The target is a Panacea domain-containing protein from Lactobacillales, possibly just one domain of it.

Target sequence: MSEATTNKQYFFDDVNDLVKHLFRLEGKLSPIKLQKALYFLFAYYGATYGSVQTDIANENKIEQTESYPKYLFNDCFEAWKYGPVISSVYKENKQNTYEGKAYTPKDNKEEEVLSYINEIFQQLNEISDFGLVERSHLDMAWKEPYSKYKARQTESQTMNNEIIIEEYRNEYL

Starting minibinder: MSFREILRKYKDNPEEFLDELGPEEGNPKVSKIYEAAKSIAKKTKSPRLSKRIVRTFLFLLLLALDDDDDDDEEEEEEEEEEE

Co-folded model of the target and the binder:
């Protein structure tokens, strides 16, 4: 197990770098597709790459692998009617200010992860906006905060990123 | 077979799932997702990551197959709003 590479917590220090990258890949990206892509990318990355070191340690194994940032980016989702949303990205996108700018990977590890990101996004882009919304509604990470907010048990719509990742890690991988 | 059962059955060998779907035509989405999974999984030297990558793309395949040509027209123009 590598010990030297656990100090970076986020692949993107700024979620806007990912957003600009997605707009570079798809210039006609609907607001719904953008938010669902950010959500699914965050969840899949965390379950696939971000949890690896913890899983190796929990299994008491000696396994040689690269160390990857735990999270794709440092931001929180809110449980909205049409699924998870990063509100700051929503507000910025309404101003129509995002332009496409490809992310440049810094090494082979980042090239691998970027290929994973690009291909997931390409597949999500071929799924209907409503199909992605319906799929996000199946996640307890969205259902629970959304239902509590709608029932006025809380004023917060904030989702828990660890619950998102754990749900995807346990249910699908 | 349920979504989770398919994932667990074919997690290491998604090409067997393609064979089960039928050989006479390739659903273009199925062929594309399979090739993407294979390509990306080969880039990592970690068997653990390779398996997780394959599972991710099998999940995406199942999602794409469930997103058939149903009529979703009423939601094309809606945007999410802050509550």
């Amino acid at each position: 197990m590598s010990e030297a590479t656990t100090n970076k917590q986020y692949f993107f220090d700024d979620v806007n770098d990912l957003v600009k990258h997605l707009f570079r890949l798809e210039g006609k990206l609907s607001p719904i597709k953008l938010q669902k892509a950010l959500y699914f990318l965050f969840a899949y990355y965390g379950a696939t790459y971000g949890s690896v070191q913890t899983d190796i340690a929990n299994e008491n194994k000696i396994e040689q692998t690269e160390s990857y940032p735990k999270y794709l980016f440092n931001d929180c989702f809110e449980a909205w009617k049409y699924g998870p949303v990063i509100s700051s990205v929503y507000k910025e996108n309404k101003q129509n200010t995002y332009e496409g700018k490809a992310y440049t990977p810094k090494d082979n590890k980042e090239e691998e992860v970027l290929s994973y990101i690009n291909e997931i996004f390409q597949q999500l882009n071929e799924i209907s906006d409503f199909g992605l919304v319906e799929r996000s509604h199946l996640d307890m990470a969205w259902k629970e905060p959304y239902s509590k907010y709608k029932a006025r048990q809380t004023e917060s719509q904030t989702m828990n990123n660890e619950i998102i990742i754990e749900e995807y890690r346990n249910e699908y991988l | 077979m349920s979504f989770r059962e398919i994932l667990r059955k074919y997690k290491d060998n998604p090409e067997e799932f393609l064979d089960e779907l039928g050989p006479e035509e390739g659903n273009p989405k199925v062929s594309k997702i399979y090739e993407a999974a294979k390509s990306i999984a080969k880039k990592t030297k970690s068997p653990r990551l390779s398996k997780r990558i394959v599972r991710t793309f099998l999940f995406l395949l199942l999602l794409a197959l469930d997103d058939d040509d149903d009529d979703d027209e009423e939601e094309e123009e809606e945007e999410e709003e802050e509550e």

Binding was never measured, and every structure and outcome described here is a computed prediction.

## Trial 1: Leu49 and Phe59

Changing binder Leu49 to Gln and Phe59 to Trp left the design level with the parent sequence in the prediction, and neither was kept. Both sit on helix 4, the main contact helix. Leu49 had rested against target Thr48, Tyr49, Val52 and Tyr68, while Gln kept only Tyr49 and Val52. Trp59 retained target Tyr44, Arg135 and Tyr172 and added Phe40 and Tyr168, so a gain may have offset a loss.

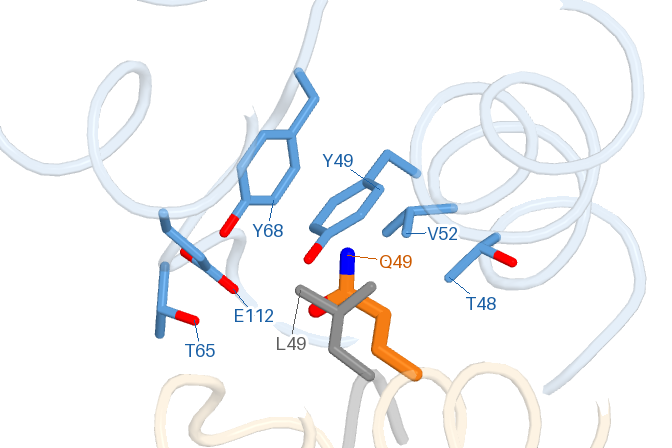
Leu49 to Gln near target Thr48, Tyr49, Val52 and Tyr68, with the old side chain gray, the new one orange and target residues blue. The close-ups each come from a single predicted structure, whose polar contacts are dashed; the text follows the consensus of the predictions, so the two can differ.

## Trial 2: Leu7, Arg55, Asp67 and Glu82

Leu7 to Phe, Arg55 to Lys, Asp67 to Asn and Glu82 to Met together made no real predicted difference, so the parent sequence stayed. Asn67 reproduced the aspartate's hydrogen bonds to target Ser128, suggesting that they needed no negative charge. Lys55 shifted its hydrogen bond from the backbone of target Leu173 to that of Tyr172. Phe7, on helix 1, lost touch with target Tyr172, and Met82 made no lasting contact.

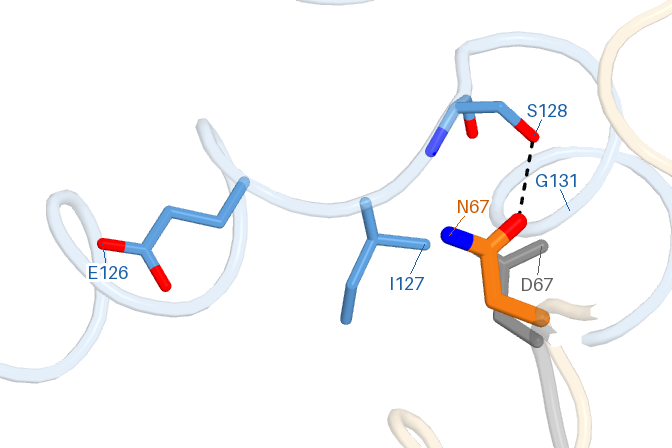
Asp67 to Asn beside target Ile127 and Ser128.

## Trial 3: Leu49 and Arg52

With Leu49 to Phe and Arg52 to Gln, the design came out behind in the prediction and was dropped. Binder Arg52 had formed a salt bridge with target Asp55 and hydrogen bonds to Ser51 and the backbone of Ala47 and Thr48. Shorter, uncharged Gln only grazed this area. Phe49 also gave up target Thr48 and Tyr68, so either mutation could have been costly.

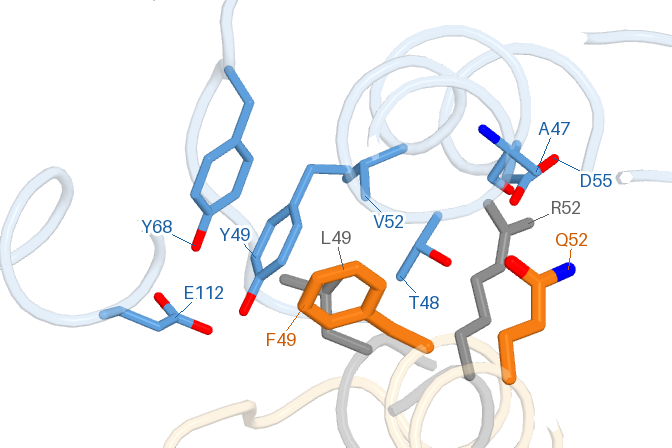
Leu49 to Phe and Arg52 to Gln among target Ala47, Thr48, Tyr49, Val52 and Asp55.

## Trial 4: Leu7 and Ile40

Leu7 to Met with Ile40 to Leu came out ahead in the prediction, and both entered the parent sequence. Met7 still leaned on target Tyr172, and Leu40, on helix 3, still covered target Ser115, Tyr116 and Glu119, so their own contacts did not explain the gain. A subtle reseating was possible, since binder Arg4 acquired a hydrogen bond to target Tyr172, and binder Arg52 traded its bond to target Ser51 for one to the Arg169 backbone.

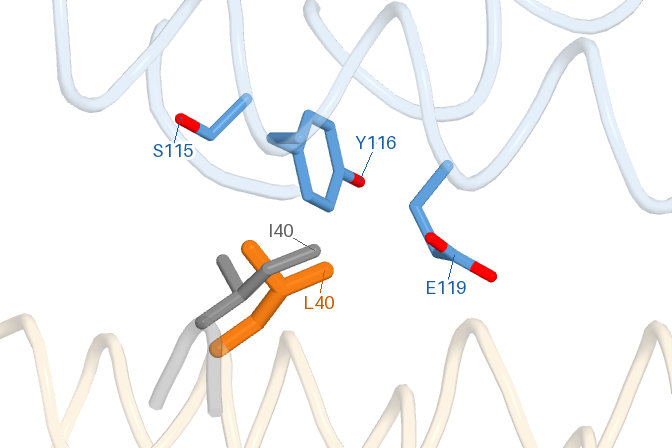
Ile40 to Leu against target Ser115, Tyr116 and Glu119.

## Trial 5: Leu49, Arg52, Phe59 and Asp67

Combining Leu49 to Phe, Arg52 to His, Phe59 to Trp and Asp67 to His put the design far behind in the prediction, and all were discarded. His52 lacked the salt bridge to target Asp55 and the arginine's backbone hydrogen bonds. His67 abandoned target Ile127 and Ser128, touching Gly131 instead. Phe49 kept the leucine's partners and Trp59 gained a hydrogen bond to target Tyr44, which left the lost polar contacts as the likelier cause.

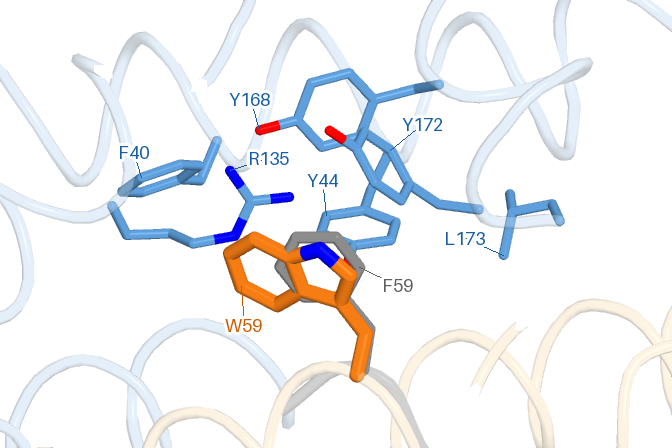
Phe59 to Trp among target Phe40, Tyr44, Arg135 and Tyr172.

## Trial 6: Ile53 and Phe57

The pair Ile53 to Thr and Phe57 to Ile came out behind the parent sequence in the prediction and was not kept. On helix 4, Thr53 still met target Tyr116. However, the Phe57 ring had spanned target Glu119, Ile120 and Gln123, whereas Ile hardly reached Ile120. Binder Thr56 also lost its hydrogen bond to target Tyr116. The smaller side chains probably left this patch underfilled.

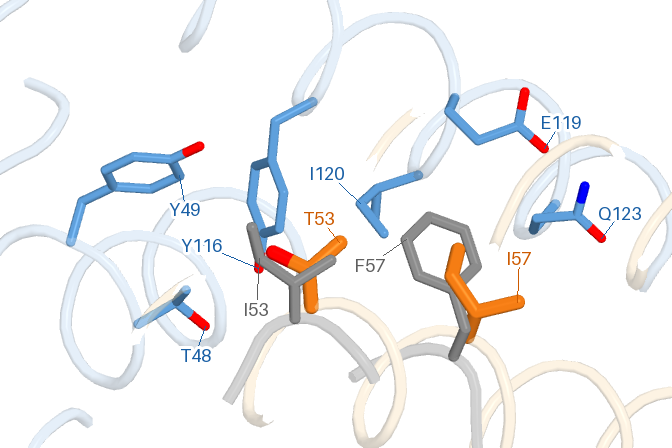
Phe57 to Ile and Ile53 to Thr facing target Tyr116, Glu119, Ile120 and Gln123.

## Trial 7: Lys43 and Arg55

After Lys43 to Ser and Arg55 to Trp, the design fell behind in the prediction, so the parent sequence stood. Lys43, on helix 3, had donated a hydrogen bond to target Ser115, while the short serine held no contact. Trp55 lay against target Tyr172 but lost the bond to the backbone of Leu173, the last residue of the target chain. Long, basic side chains plausibly reached these polar groups better.

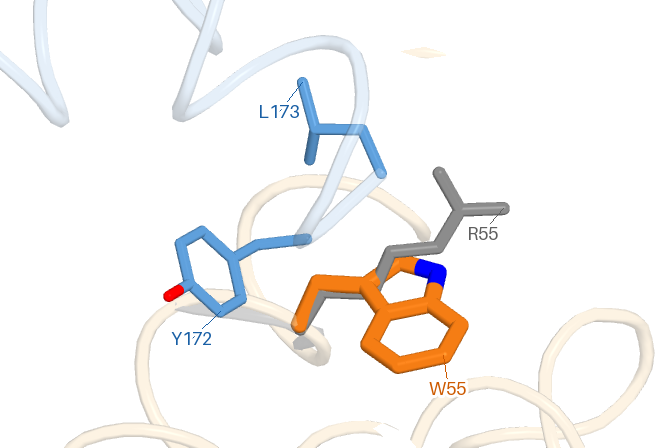
Arg55 to Trp beside target Tyr172 and Leu173.

## Trial 8: Lys43 and Leu49

Lys43 to His plus Leu49 to Asp came out far behind in the prediction and was rejected. His43 also failed to bond with target Ser115. Asp49 only brushed target Thr48, Tyr49, Val52 and Tyr68, and neighboring binder Arg48 lost its salt bridge to target Glu63. Neutral Gln had been tolerated at position 49, so a charge on this largely nonpolar patch was probably more damaging than polarity alone.

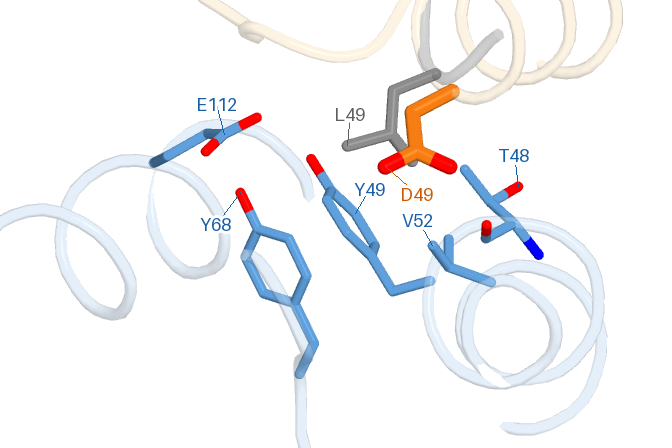
Leu49 to Asp near target Thr48, Tyr49, Val52 and Tyr68.

## Trial 9: Lys11, Leu40, Arg48 and Leu60

A design carrying Lys11 to Gln, Leu40 to Phe, Arg48 to Leu and Leu60 to Lys landed far behind in the prediction and was set aside. Leu48, on helix 4, could not replace the salt bridges to target Glu59 and Glu63. Lys60 lost target Ile120 and placed a charge beside Tyr44 and Leu124, where shedding water was likely costly. Phe40 kept the same partners, and position 11 had scarcely touched the target to begin with.

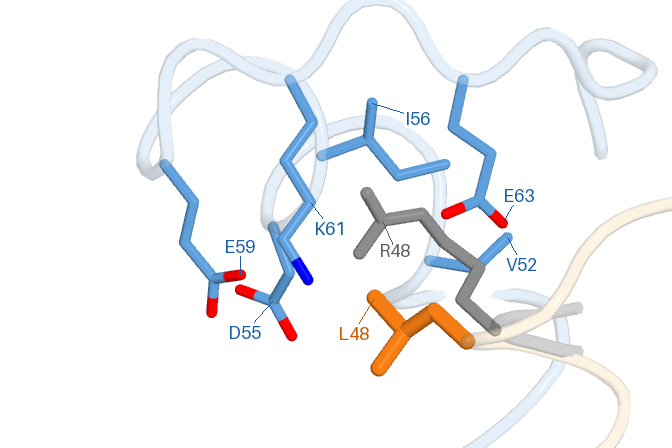
Arg48 to Leu near target Val52, Asp55, Glu59 and Glu63.

## Trial 10: Lys11, Asn27, Asp70 and Glu80

Lys11 to Arg, Asn27 to Ser, Asp70 to Arg and Glu80 to Ser together came out ahead in the prediction, and all joined the parent sequence. Asp70, on helix 4, had made no stable contact. Arg70 formed a salt bridge with target Glu134, hydrogen-bonded to Ser128 and lay across Phe130 and Gly131. In a binder loop, Arg11 bonded to the backbone of target Arg169 and Leu173, despite Arg169's like charge. Neither serine engaged the target, so the arginines were the probable contributors, though neither was tested alone.

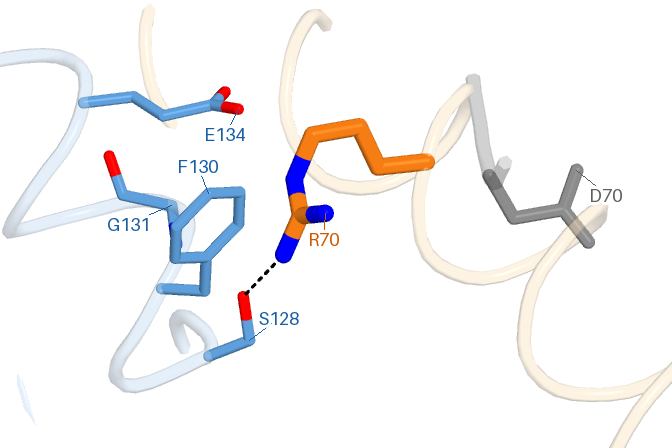
Asp70 to Arg alongside target Ser128, Phe130, Gly131 and Glu134.

## Trial 11: Arg52 and Arg55

The prediction placed Arg52 to Glu with Arg55 to Ile behind the parent sequence, which was retained. Glu52 found a salt bridge with target Arg169 but surrendered the links to target Ala47, Ser51 and Asp55. Ile55 still touched target Leu173, without the hydrogen bond. Relieving like-charge crowding around target Arg169 apparently did not make up for what the arginines had provided.

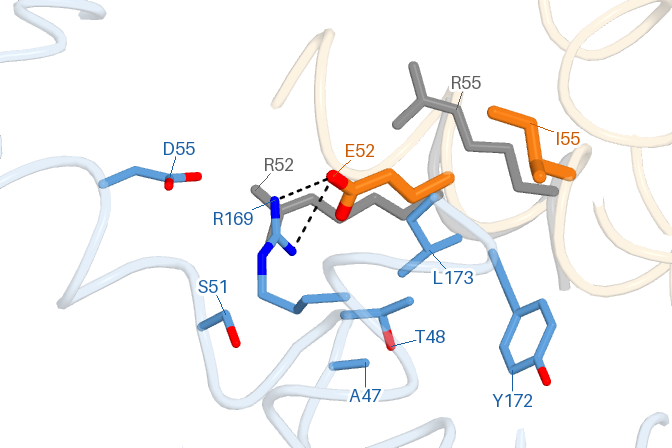
Arg52 to Glu and Arg55 to Ile near target Ser51, Asp55, Arg169 and Leu173.

## Trial 12: Arg8, Arg11, Lys29 and Arg52

Arg8 to Asp, Arg11 to Asp, Lys29 to Asp and Arg52 to Phe left the design far behind in the prediction, and none was carried forward. Asp8, on helix 1, lost the salt bridge to target Glu171, and Asp11 lost its backbone partners. Asp29 gave up only a faint contact with target Glu126. Phe52 rested on target Thr48 and Leu173 without the arginine's polar bonds. Removing so much positive charge probably suited this acidic surface poorly.

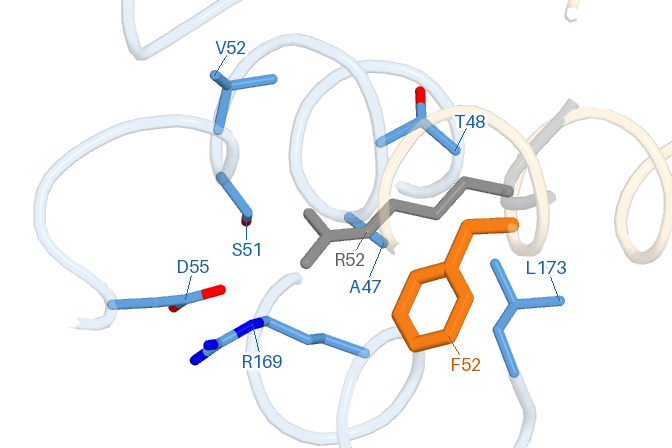
Arg52 to Phe near target Thr48, Ser51, Asp55 and Leu173.

## Trial 13: Pro28 and Ala64

Pro28 to Lys and Ala64 to Leu came out about even with the parent sequence in the prediction and were not adopted. Position 28, on helix 3, stayed clear of the target. On helix 4, Ala64 had only skimmed target Ile127, while Leu settled against both Glu126 and Ile127. There was room for a larger side chain, but the extra contact brought no evident benefit.

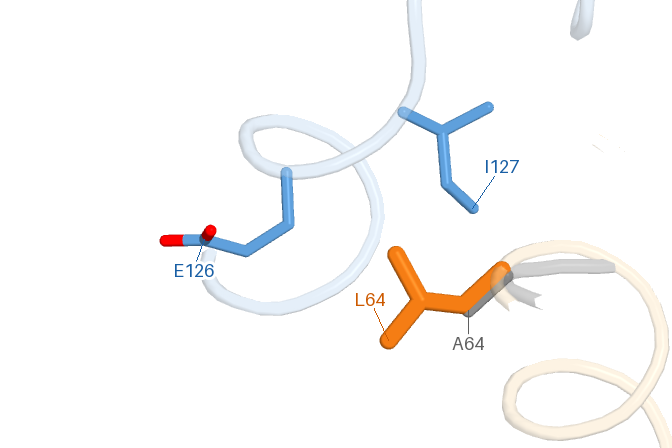
Ala64 to Leu beside target Glu126 and Ile127.

## Trial 14: Leu49, Phe57, Phe59 and Leu63

With Leu49 to Phe, Phe57 to Trp, Phe59 to Leu and Leu63 to Phe, the design came out far behind in the prediction and was discarded. Phe63 reached beyond target Ile127 and Arg135 to Phe40, Tyr44, Leu124 and Leu132. Meanwhile, Trp57 lost target Ile120 and Gln123, Phe49 lost Thr48 and Tyr68, and Leu59 exchanged Arg135 for Leu173. The added bulk may have kept helix 4 from seating properly, though no single mutation could be blamed.

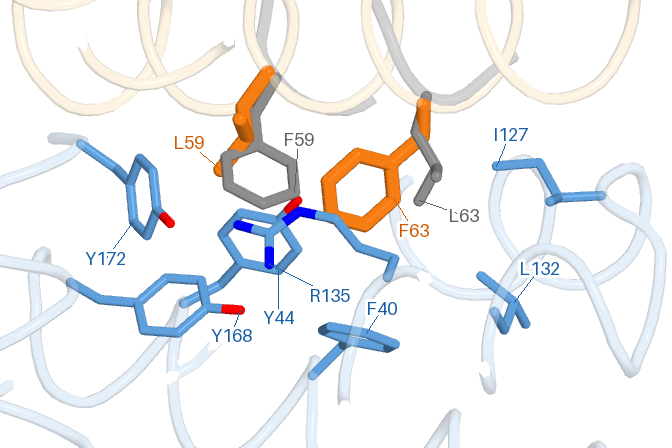
Leu63 to Phe and Phe59 to Leu among target Phe40, Tyr44, Ile127, Leu132 and Arg135.

## Trial 15: Leu49 and Phe59

Leu49 to Ile and Phe59 to Ser finished level in the prediction, leaving the parent sequence unchanged. Ile49 kept target Tyr49, Val52 and Tyr68. Ser59 lost target Arg135, Tyr168 and Tyr172 but hydrogen-bonded to Tyr44, while binder Phe3 picked up target Leu138 and Tyr172. These new contacts may have compensated for the missing ring.

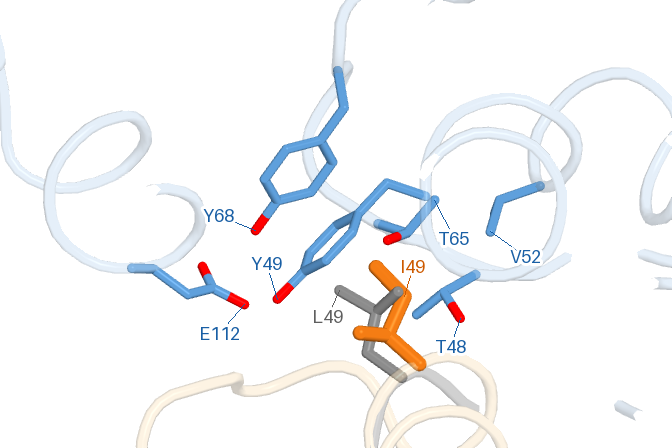
Leu49 to Ile against target Tyr49, Val52 and Tyr68.

## What the predictions favor

The best design came from trial 10 and came out ahead of the start, with a confidently predicted interface. It carried Leu7 to Met, Lys11 to Arg, Asn27 to Ser, Ile40 to Leu, Asp70 to Arg and Glu80 to Ser.

Final sequence: MSFREIMRKYRDNPEEFLDELGPEEGSPKVSKIYEAAKSLAKKTKSPRLSKRIVRTFLFLLLLALDDDDRDDEEEEEEESEEE

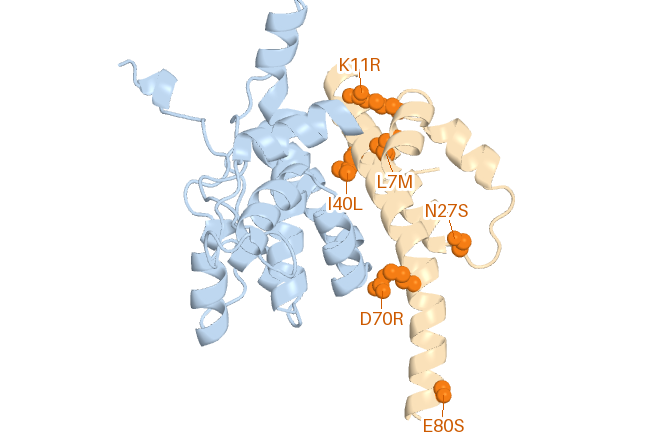
The final complex, with the target pale blue, the binder pale orange and side chains that differ from the start as orange spheres.

Mutations always came in groups, so preferences at single positions are inferences. The predictions favor a closely fitted, largely nonpolar center, with binder Leu40, Thr56, Phe57 and Leu60 covering target Tyr44, Tyr116, Ile120 and Leu124. Binder position 49 suits a medium-sized, uncharged side chain, while position 59 appears more forgiving.

Around that center, the predictions favor long, basic side chains on the binder: Arg48 for target Glu59 and Glu63, Arg52 for Asp55, Arg70 for Glu134, Arg8 for Glu171, and Lys43 for Ser115. The target's terminal backbone suits binder Arg11 and either Arg or Lys at 55, and target Ser128 suits Asp or Asn at binder position 67.

The predictions argue against replacing binder Arg52, since every design that did so fell behind. They also disfavor charges at binder positions 49 and 60, swapping the basic residues for acidic ones, and crowding helix 4 with larger rings.